# Mutating a nanobody against a head-tail connector protein

The target was the head-tail connector protein from Phascolarctobacterium succinatutens.

Target sequence: MDELLAEVKLYLRLDGDIEDTLLTGMIKAAKQYLISASGKTKTADGKDIIDDELAKLGIKMLVSHWYDHRGTEWLGSGKTPAEIGYSFKVILAHITSSGDYIC

Starting nanobody, numbered sequentially along its chain: AVQLQASGGGFVQPGGSLRLSCAASGFTSSIQAMGWFRQAPGKEREFVSYIMLSVGYHWYEDSVKGRFTISRDNSKNTVYLQMNSLRAEDTATYYCAAADFPSDDESHYDYWGQGTQVTVSS

A model of the two together, with the target as the first chain:
């Protein structure tokens, strides 16, 4: 957890620990989503998926999506939720379908 | 300001069904998730379900899995909770809430509705 939190903070270019509780909550939600949506918990060689570099990149992207959209207005006239980026969806699809990841 | 209005509560016998609605109004520019929480008298508020508005991913507290279904209609900025096979222990005030990300932790929700009463008794 502390290593992934540190990586997320570097990804967002954040210093200090004022937002650690918030970011920890976002990381938990991103892990839940990744595991549940993909059906995968490990790489094929037995590594926990949350230690996999591609899976961690997906988590960072999802956390960044939520973090960057906190308290900001979307410019769309319909006031719809900001959509998750295409790059994250590609990562999720790959993890879901690849033989490199297992339940 | 974002306003959430929960409705659809009522009185029902055990085994019955109810459908709750939560309509969001006002600007919701940062809202990414909505959830349902419930509070019985004398108890702490507890998580029921959440949904990510952009993709429809949802999560349930274990005691309601298979009985409750959360869904969304983004064109109406509304979330629904279909509650089937209701039990006496489901009796509570049900609150909808909205947040910048999905969570089962009430402290991460910034916007709360007034609640709607669900009473399950024979």
């Amino acid at each position: 957890m502390d290593e992934l939190l540190a990586e997320v903070k570097l990804y967002l270019r954040l210093d200090g620990d004022i937002e650690d509780t918030l970011l920890t909550g976002m990381i938990k939600a991103a892990k839940q989503y990744l595991i549940s949506a993909s059906g995968k918990t490990k790489t094929a060689d037995g590594k926990d998926i949350i230690d996999d570099e591609l899976a961690k990149l997906g988590i960072k992207m999802l956390v960044s999506h939520w973090y960057d959209h906190r308290g900001t207005e979307w410019l769309g006239s319909g006031k719809t939720p900001a959509e998750i980026g295409y790059s994250f969806k590609v990562i999720l699809a790959h993890i879901t379908s690849s033989g490199d990841y297992i339940c | 300001a974002v306003q959430l209005q929960a409705s659809g509560g009522g009185f029902v016998q055990p085994g019955g069904s109810l459908r709750l609605s939560c309509a969001a109004s006002g600007f919701t520019s940062s809202i990414q998730a909505m959830g349902w929480f419930r509070q019985a008298p004398g108890k702490e508020r507890e998580f029921v379900s959440y949904i990510m508005l952009s993709v429809g991913y949802h999560w349930y507290e274990d005691s309601v899995k298979g009985r409750f279904t959360i869904s969304r209609d983004n064109s109406k900025n509304t979330v629904y909770l279909q509650m089937n096979s209701l039990r006496a222990e489901d009796t509570a005030t049900y609150y909808c809430a909205a947040a910048d990300f999905p969570s089962d932790d009430e402290s991460h929700y910034d916007y709360w509705g007034q609640g709607t009463q669900v009473t399950v008794s024979s």

Every structure and binding outcome here was predicted by computation, not measured.

## 1. P102M

We began in the nanobody's CDR3, where P102 rested against the target's W66. With methionine in its place, predicted affinity decreased sharply, and the mutant could not be placed on the target with confidence. Proline restricts the backbone, so it probably helped shape the loop in a way that a long, flexible methionine could not.

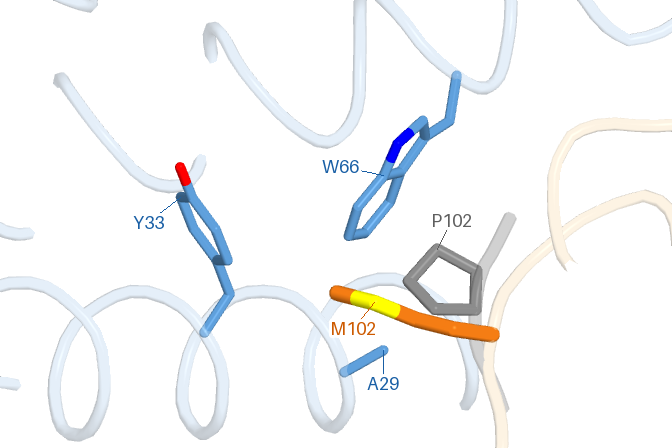
P102M is shown with target residues A29, Y33 and W66, with the old side chain in gray, the new one in orange and the target's residues in blue. These views use one predicted model apiece and draw its polar contacts as dashes; the description keeps to bonds found in a majority of the models.

## 2. Y50L

In CDR2, Y50L replaced a tyrosine that hydrogen-bonded to the target's Q32. This mutant ranked worse than the starting design and had no reliable binding position. Leucine's side chain cannot form hydrogen bonds, which may explain the loss.

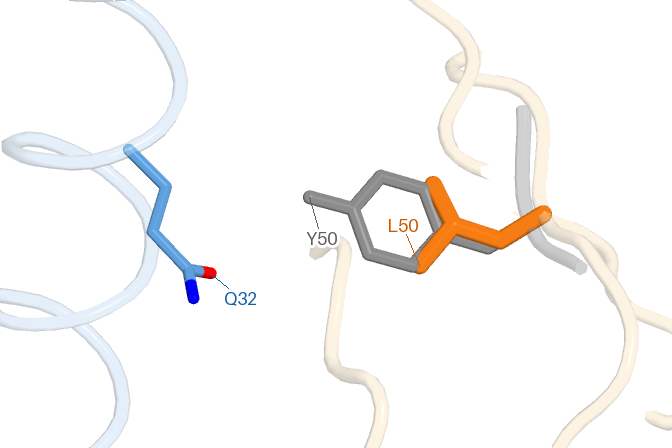
Y50L is shown beside the target's Q32.

## 3. I31L

I31L altered a CDR1 residue that only grazed the target's W74 and P81. Computed binding held about steady, so the starting design stayed. Leucine still brushed P81, and a few contacts shifted elsewhere. So peripheral a side chain probably contributed little.

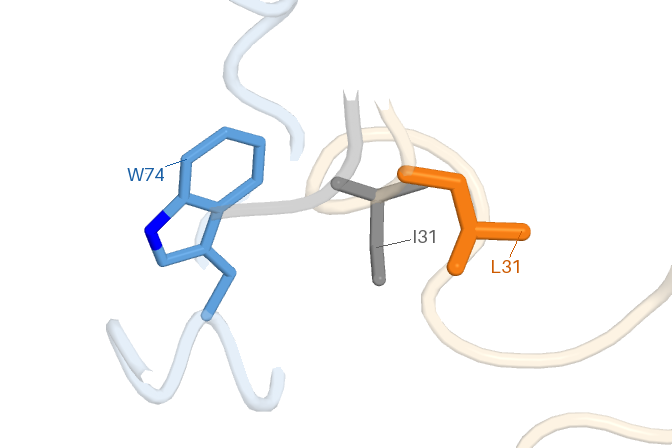
I31L appears with the target's W74.

## 4. S30M

Next door, the nanobody's S30 lay against the target's R70 and was changed to methionine. The predicted effect was negative, and no dependable complex emerged. Perhaps this spot suited a small polar residue better than a long, greasy one.

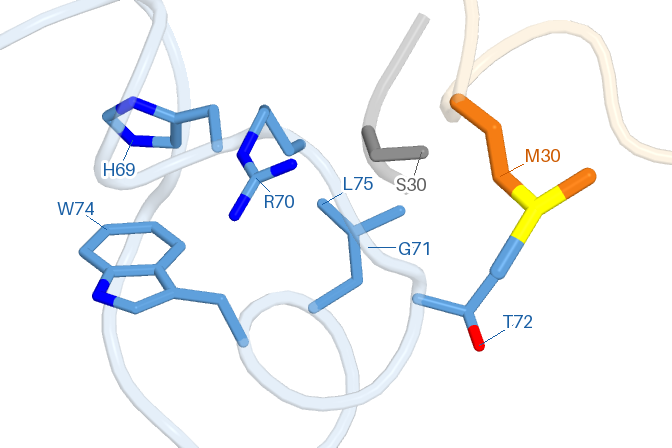
S30M is drawn among target residues H69, R70, G71, T72, W74 and L75.

## 5. Y50A

Y50A took us back to the tyrosine bonded to the target's Q32, this time trimming it to a methyl group. Computed binding went down steeply, leaving the binding position uncertain. Alanine gave up bulk as well as the hydrogen bond, a plausible reason why it cost more than leucine had.

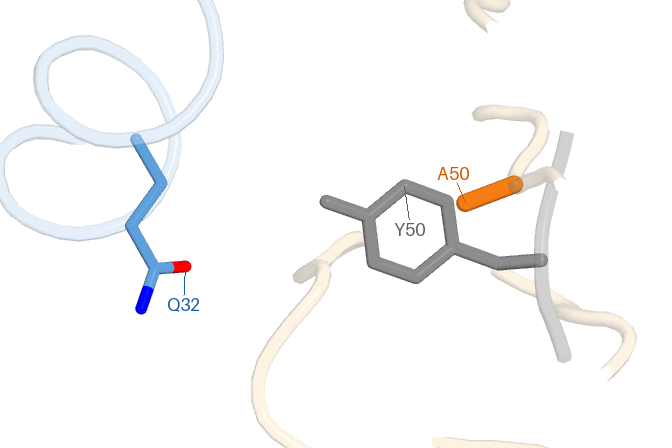
Y50A is shown with the target's Q32.

## 6. D104Y

In CDR3, D104 formed a salt bridge with the target's K28, and D104Y exchanged it for tyrosine. The mutant ranked far worse than the starting design, with no convincing placement on the target. A large neutral ring presumably could not stand in for a negative charge beside that lysine.

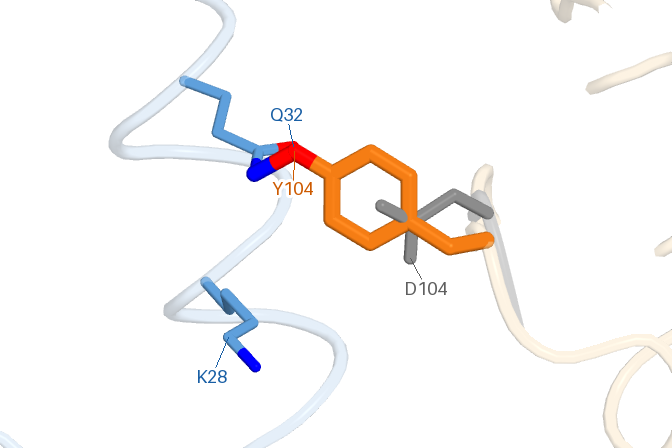
D104Y appears with target residues K28 and Q32.

## 7. I31Y

I31Y put an aromatic ring at the CDR1 position that skimmed the target's W74 and P81. Predicted affinity was essentially unchanged, and isoleucine was retained. The tyrosine found no consistent partner, and the nanobody's S30 lost its contact with the target's R70. As with leucine, position 31 seemed to matter little.

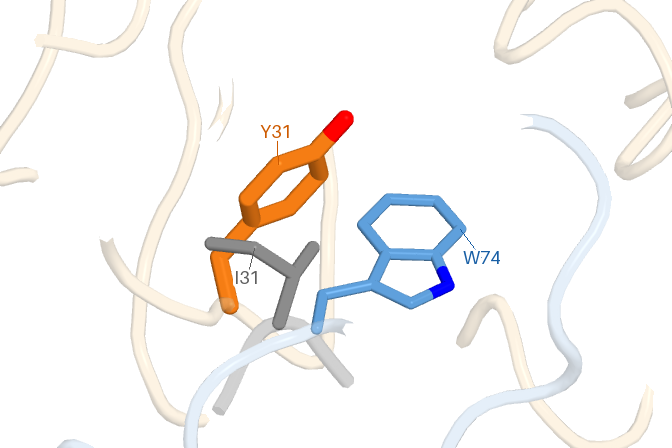
I31Y is drawn with the target's W74.

## 8. D100Y

Back in CDR3, D100Y replaced an aspartate that leaned on the target's R70. Predicted affinity increased, and this mutant became the best design so far. Tyrosine kept the R70 contact and also reached the target's G71. Its broad ring may have covered more of that loop in this version of the nanobody.

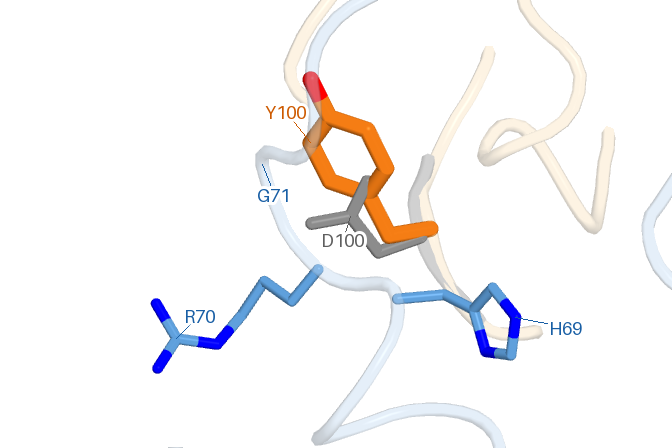
D100Y is shown with target residues H69, R70 and G71.

## 9. F101H

With Y100 in place, F101H changed the neighboring phenylalanine, which nestled against the target's L22, G25, M26 and W66. Computed binding went down, so the mutation was dropped. Histidine held on to M26 and W66 but lost L22 and G25, although the nanobody's P102 gained the target's A29. A smaller, more polar ring was probably a poorer match for this hydrophobic patch.

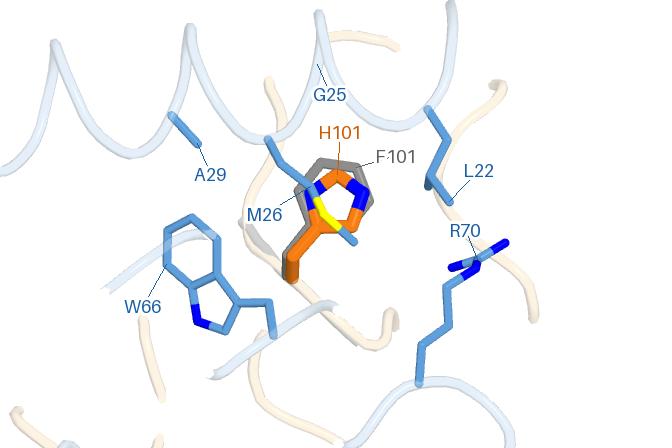
F101H appears among target residues L22, G25, M26, A29, W66 and R70.

## 10. Q32A

The nanobody had its own Q32, in CDR1, which hydrogen-bonded to the target's H65 and touched W66. Shortening it to alanine left the ranking about the same, and glutamine stayed. Alanine lost the bond and only brushed W66, while the nanobody's Y57 gained a hydrogen bond to the target's S36. Either that compensated, or the original bond had been worth little.

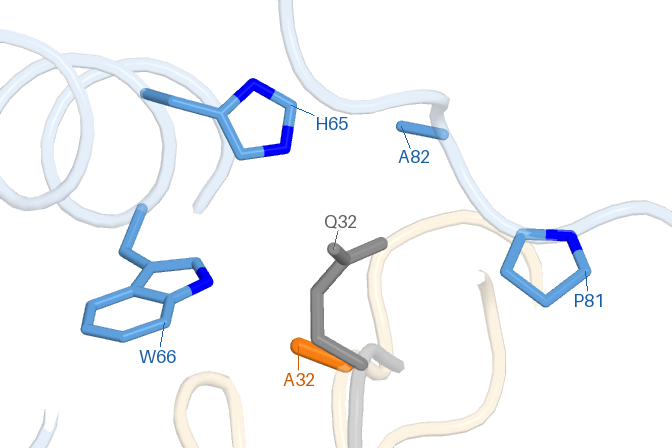
The nanobody's Q32A is shown with target residues H65, W66, P81 and A82.

## 11. V55D

V55D introduced a charge in CDR2, where valine made only glancing contact with the target's Y33 and I84. The predicted effect was positive, and D55 joined Y100 in the best design so far. Aspartate both pressed against Y33 and hydrogen-bonded to it. Nearby, the nanobody's M52 reached I84, and its Y57 bonded to the backbone of Y33. The gain likely came from trading a loose contact for a specific polar one.

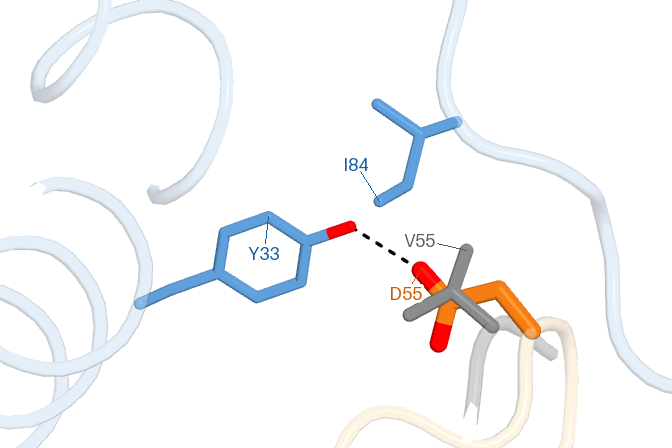
V55D is drawn with target residues Y33 and I84.

## 12. Y57I

Also in CDR2, Y57 hydrogen-bonded to the backbone of the target's Q32 and Y33 and lay against Y33 and S36. Y57I replaced it with isoleucine. Computed binding went up greatly, and the mutation was carried forward.

Isoleucine settled against the target's Y33 and A37. Around it, the nanobody's Y50 gained packing with the target's Q32, its H58 backbone bonded to S36, and its W59 met I35. Meanwhile, the nanobody's Q32 and M52 lost their contacts with W66 and I84, respectively. The compact side chain may have let CDR2 sit more snugly along the helix, outweighing the lost hydrogen bonds.

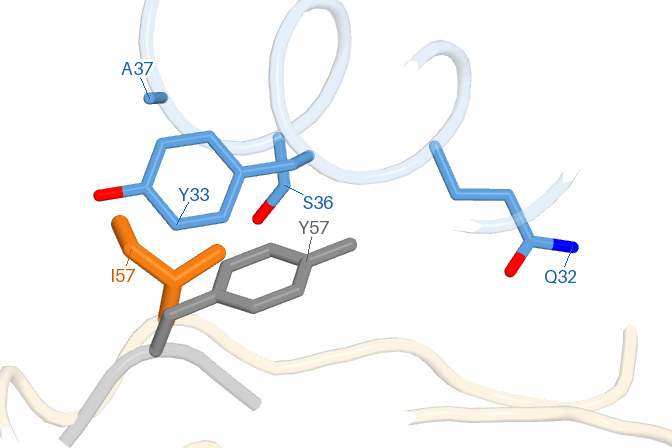
Y57I appears with target residues Q32, Y33, S36 and A37.

## 13. F101R

F101R placed arginine where CDR3's phenylalanine covered the target's L22, G25, M26 and W66. Against the best design so far, this mutant ranked far worse, and its position on the target was uncertain. Burying a charge against that nonpolar surface would probably have been costly.

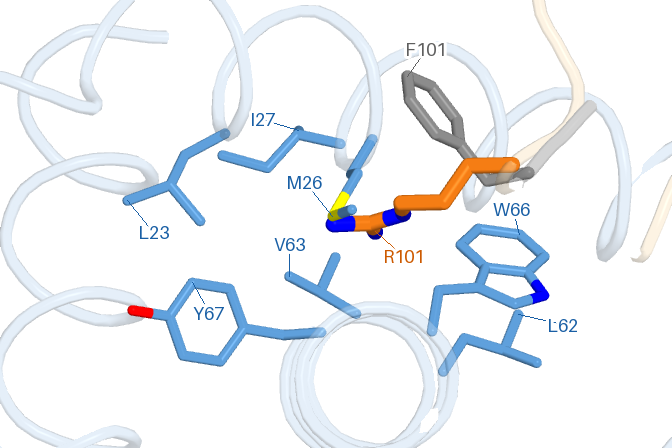
F101R is laid onto the earlier design's pose, with target residues L23, M26, I27, L62, V63, W66 and Y67.

## 14. D55L

D55L swapped leucine for the CDR2 aspartate that touched and hydrogen-bonded to the target's Y33. Predicted affinity decreased sharply, so aspartate remained. Leucine still touched Y33 but made no hydrogen bond, and the nanobody's Y50 and W59 lost their packing with the target's Q32 and I35, respectively. Taken with the valine comparison, this suggested that the polar interaction was what mattered here.

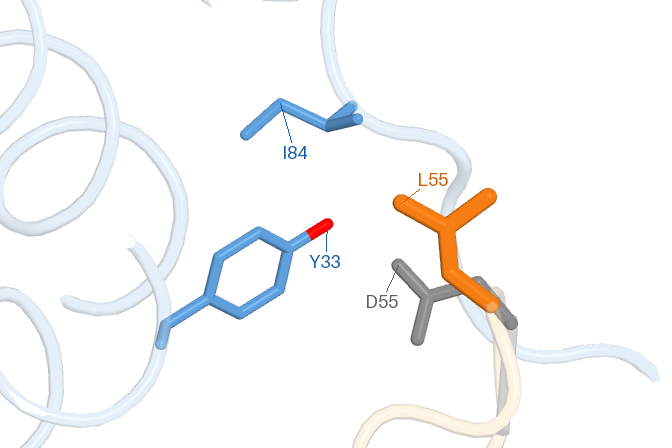
D55L is shown beside target residues Y33 and I84.

## 15. Y100D

Y100D restored the starting aspartate in CDR3, where tyrosine now rested on the target's R70. The predicted effect was roughly neutral, and Y100 was kept. Aspartate also touched R70 and added a hydrogen bond to the backbone of the target's G71. Tyrosine's earlier advantage apparently depended on the rest of the design, and had faded once CDR2 changed.

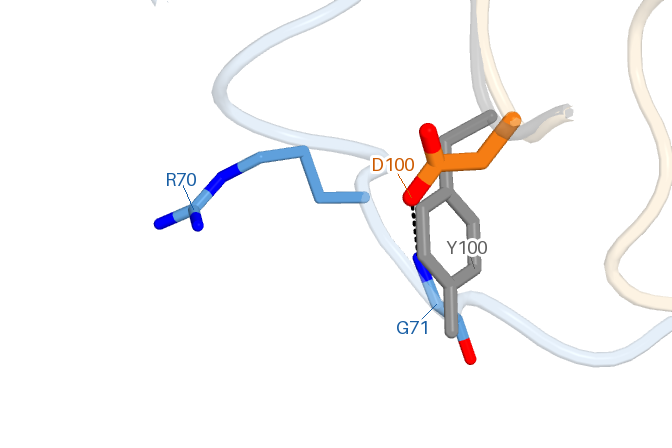
Y100D is drawn with target residues R70 and G71.

## 16. F101P

F101P put proline in place of the CDR3 ring that contacted the target's L22, G25, M26 and W66. The predicted effect was strongly negative. Proline retained L22 and M26 but lost G25 and W66, and new hydrogen bonds from the nanobody's Y100 to the target's backbone at W66 and R70 did not make up the difference. Proline was probably too small to span the patch, and may also have bent the loop.

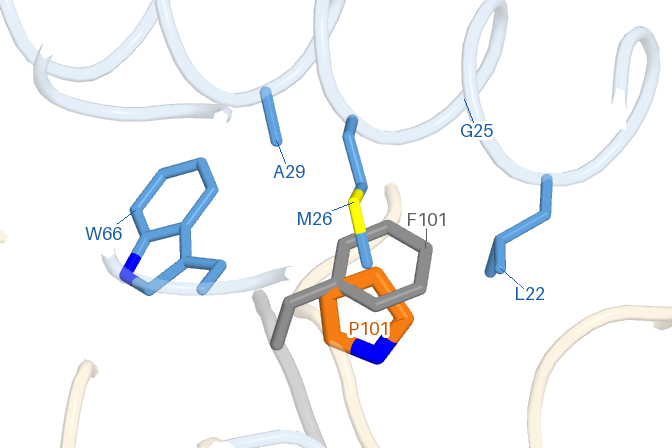
F101P appears with target residues L22, G25, M26, A29 and W66.

## The best design and what the target wanted

The best design overall was mutant 12, which carried V55D, Y57I and D100Y and ranked far better than the start.

Final sequence: AVQLQASGGGFVQPGGSLRLSCAASGFTSSIQAMGWFRQAPGKEREFVSYIMLSDGIHWYEDSVKGRFTISRDNSKNTVYLQMNSLRAEDTATYYCAAAYFPSDDESHYDYWGQGTQVTVSS

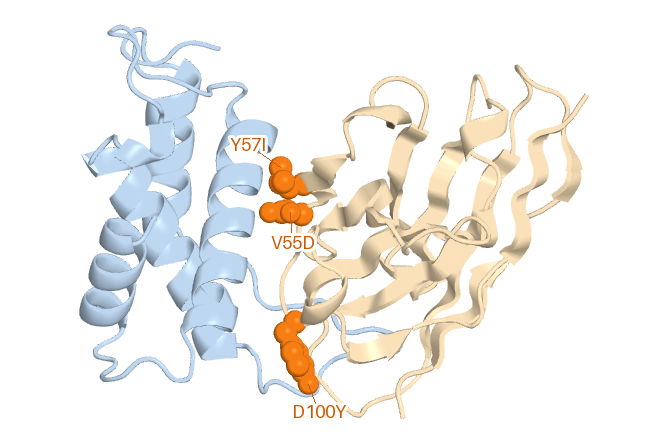
The whole final complex is shown with the target in pale blue, the nanobody in pale orange and the side chains that differ from the start as orange spheres.

So what did this target want? In the confidently modelled final complex, CDR2 and CDR3 carried most of the interface. In CDR3, the predictions favored a nonpolar aromatic ring at 101 over the target's L22, G25, M26 and W66, proline at 102 against W66, and an acidic side chain at 104 facing K28.

In CDR2, they favored tyrosine at 50 and aspartate at 55, hydrogen-bonded to the target's Q32 and Y33, respectively. At 57 they preferred a compact hydrophobic isoleucine against Y33 and A37.

Nanobody positions 31 and 32 tolerated the mutations tried, and tyrosine at 100 helped only in the earlier setting. The predictions argued against polar or small residues at 101, aliphatic residues at 50 or 55, methionine at 30 or 102, and trading the charge at 104 for a bulky ring.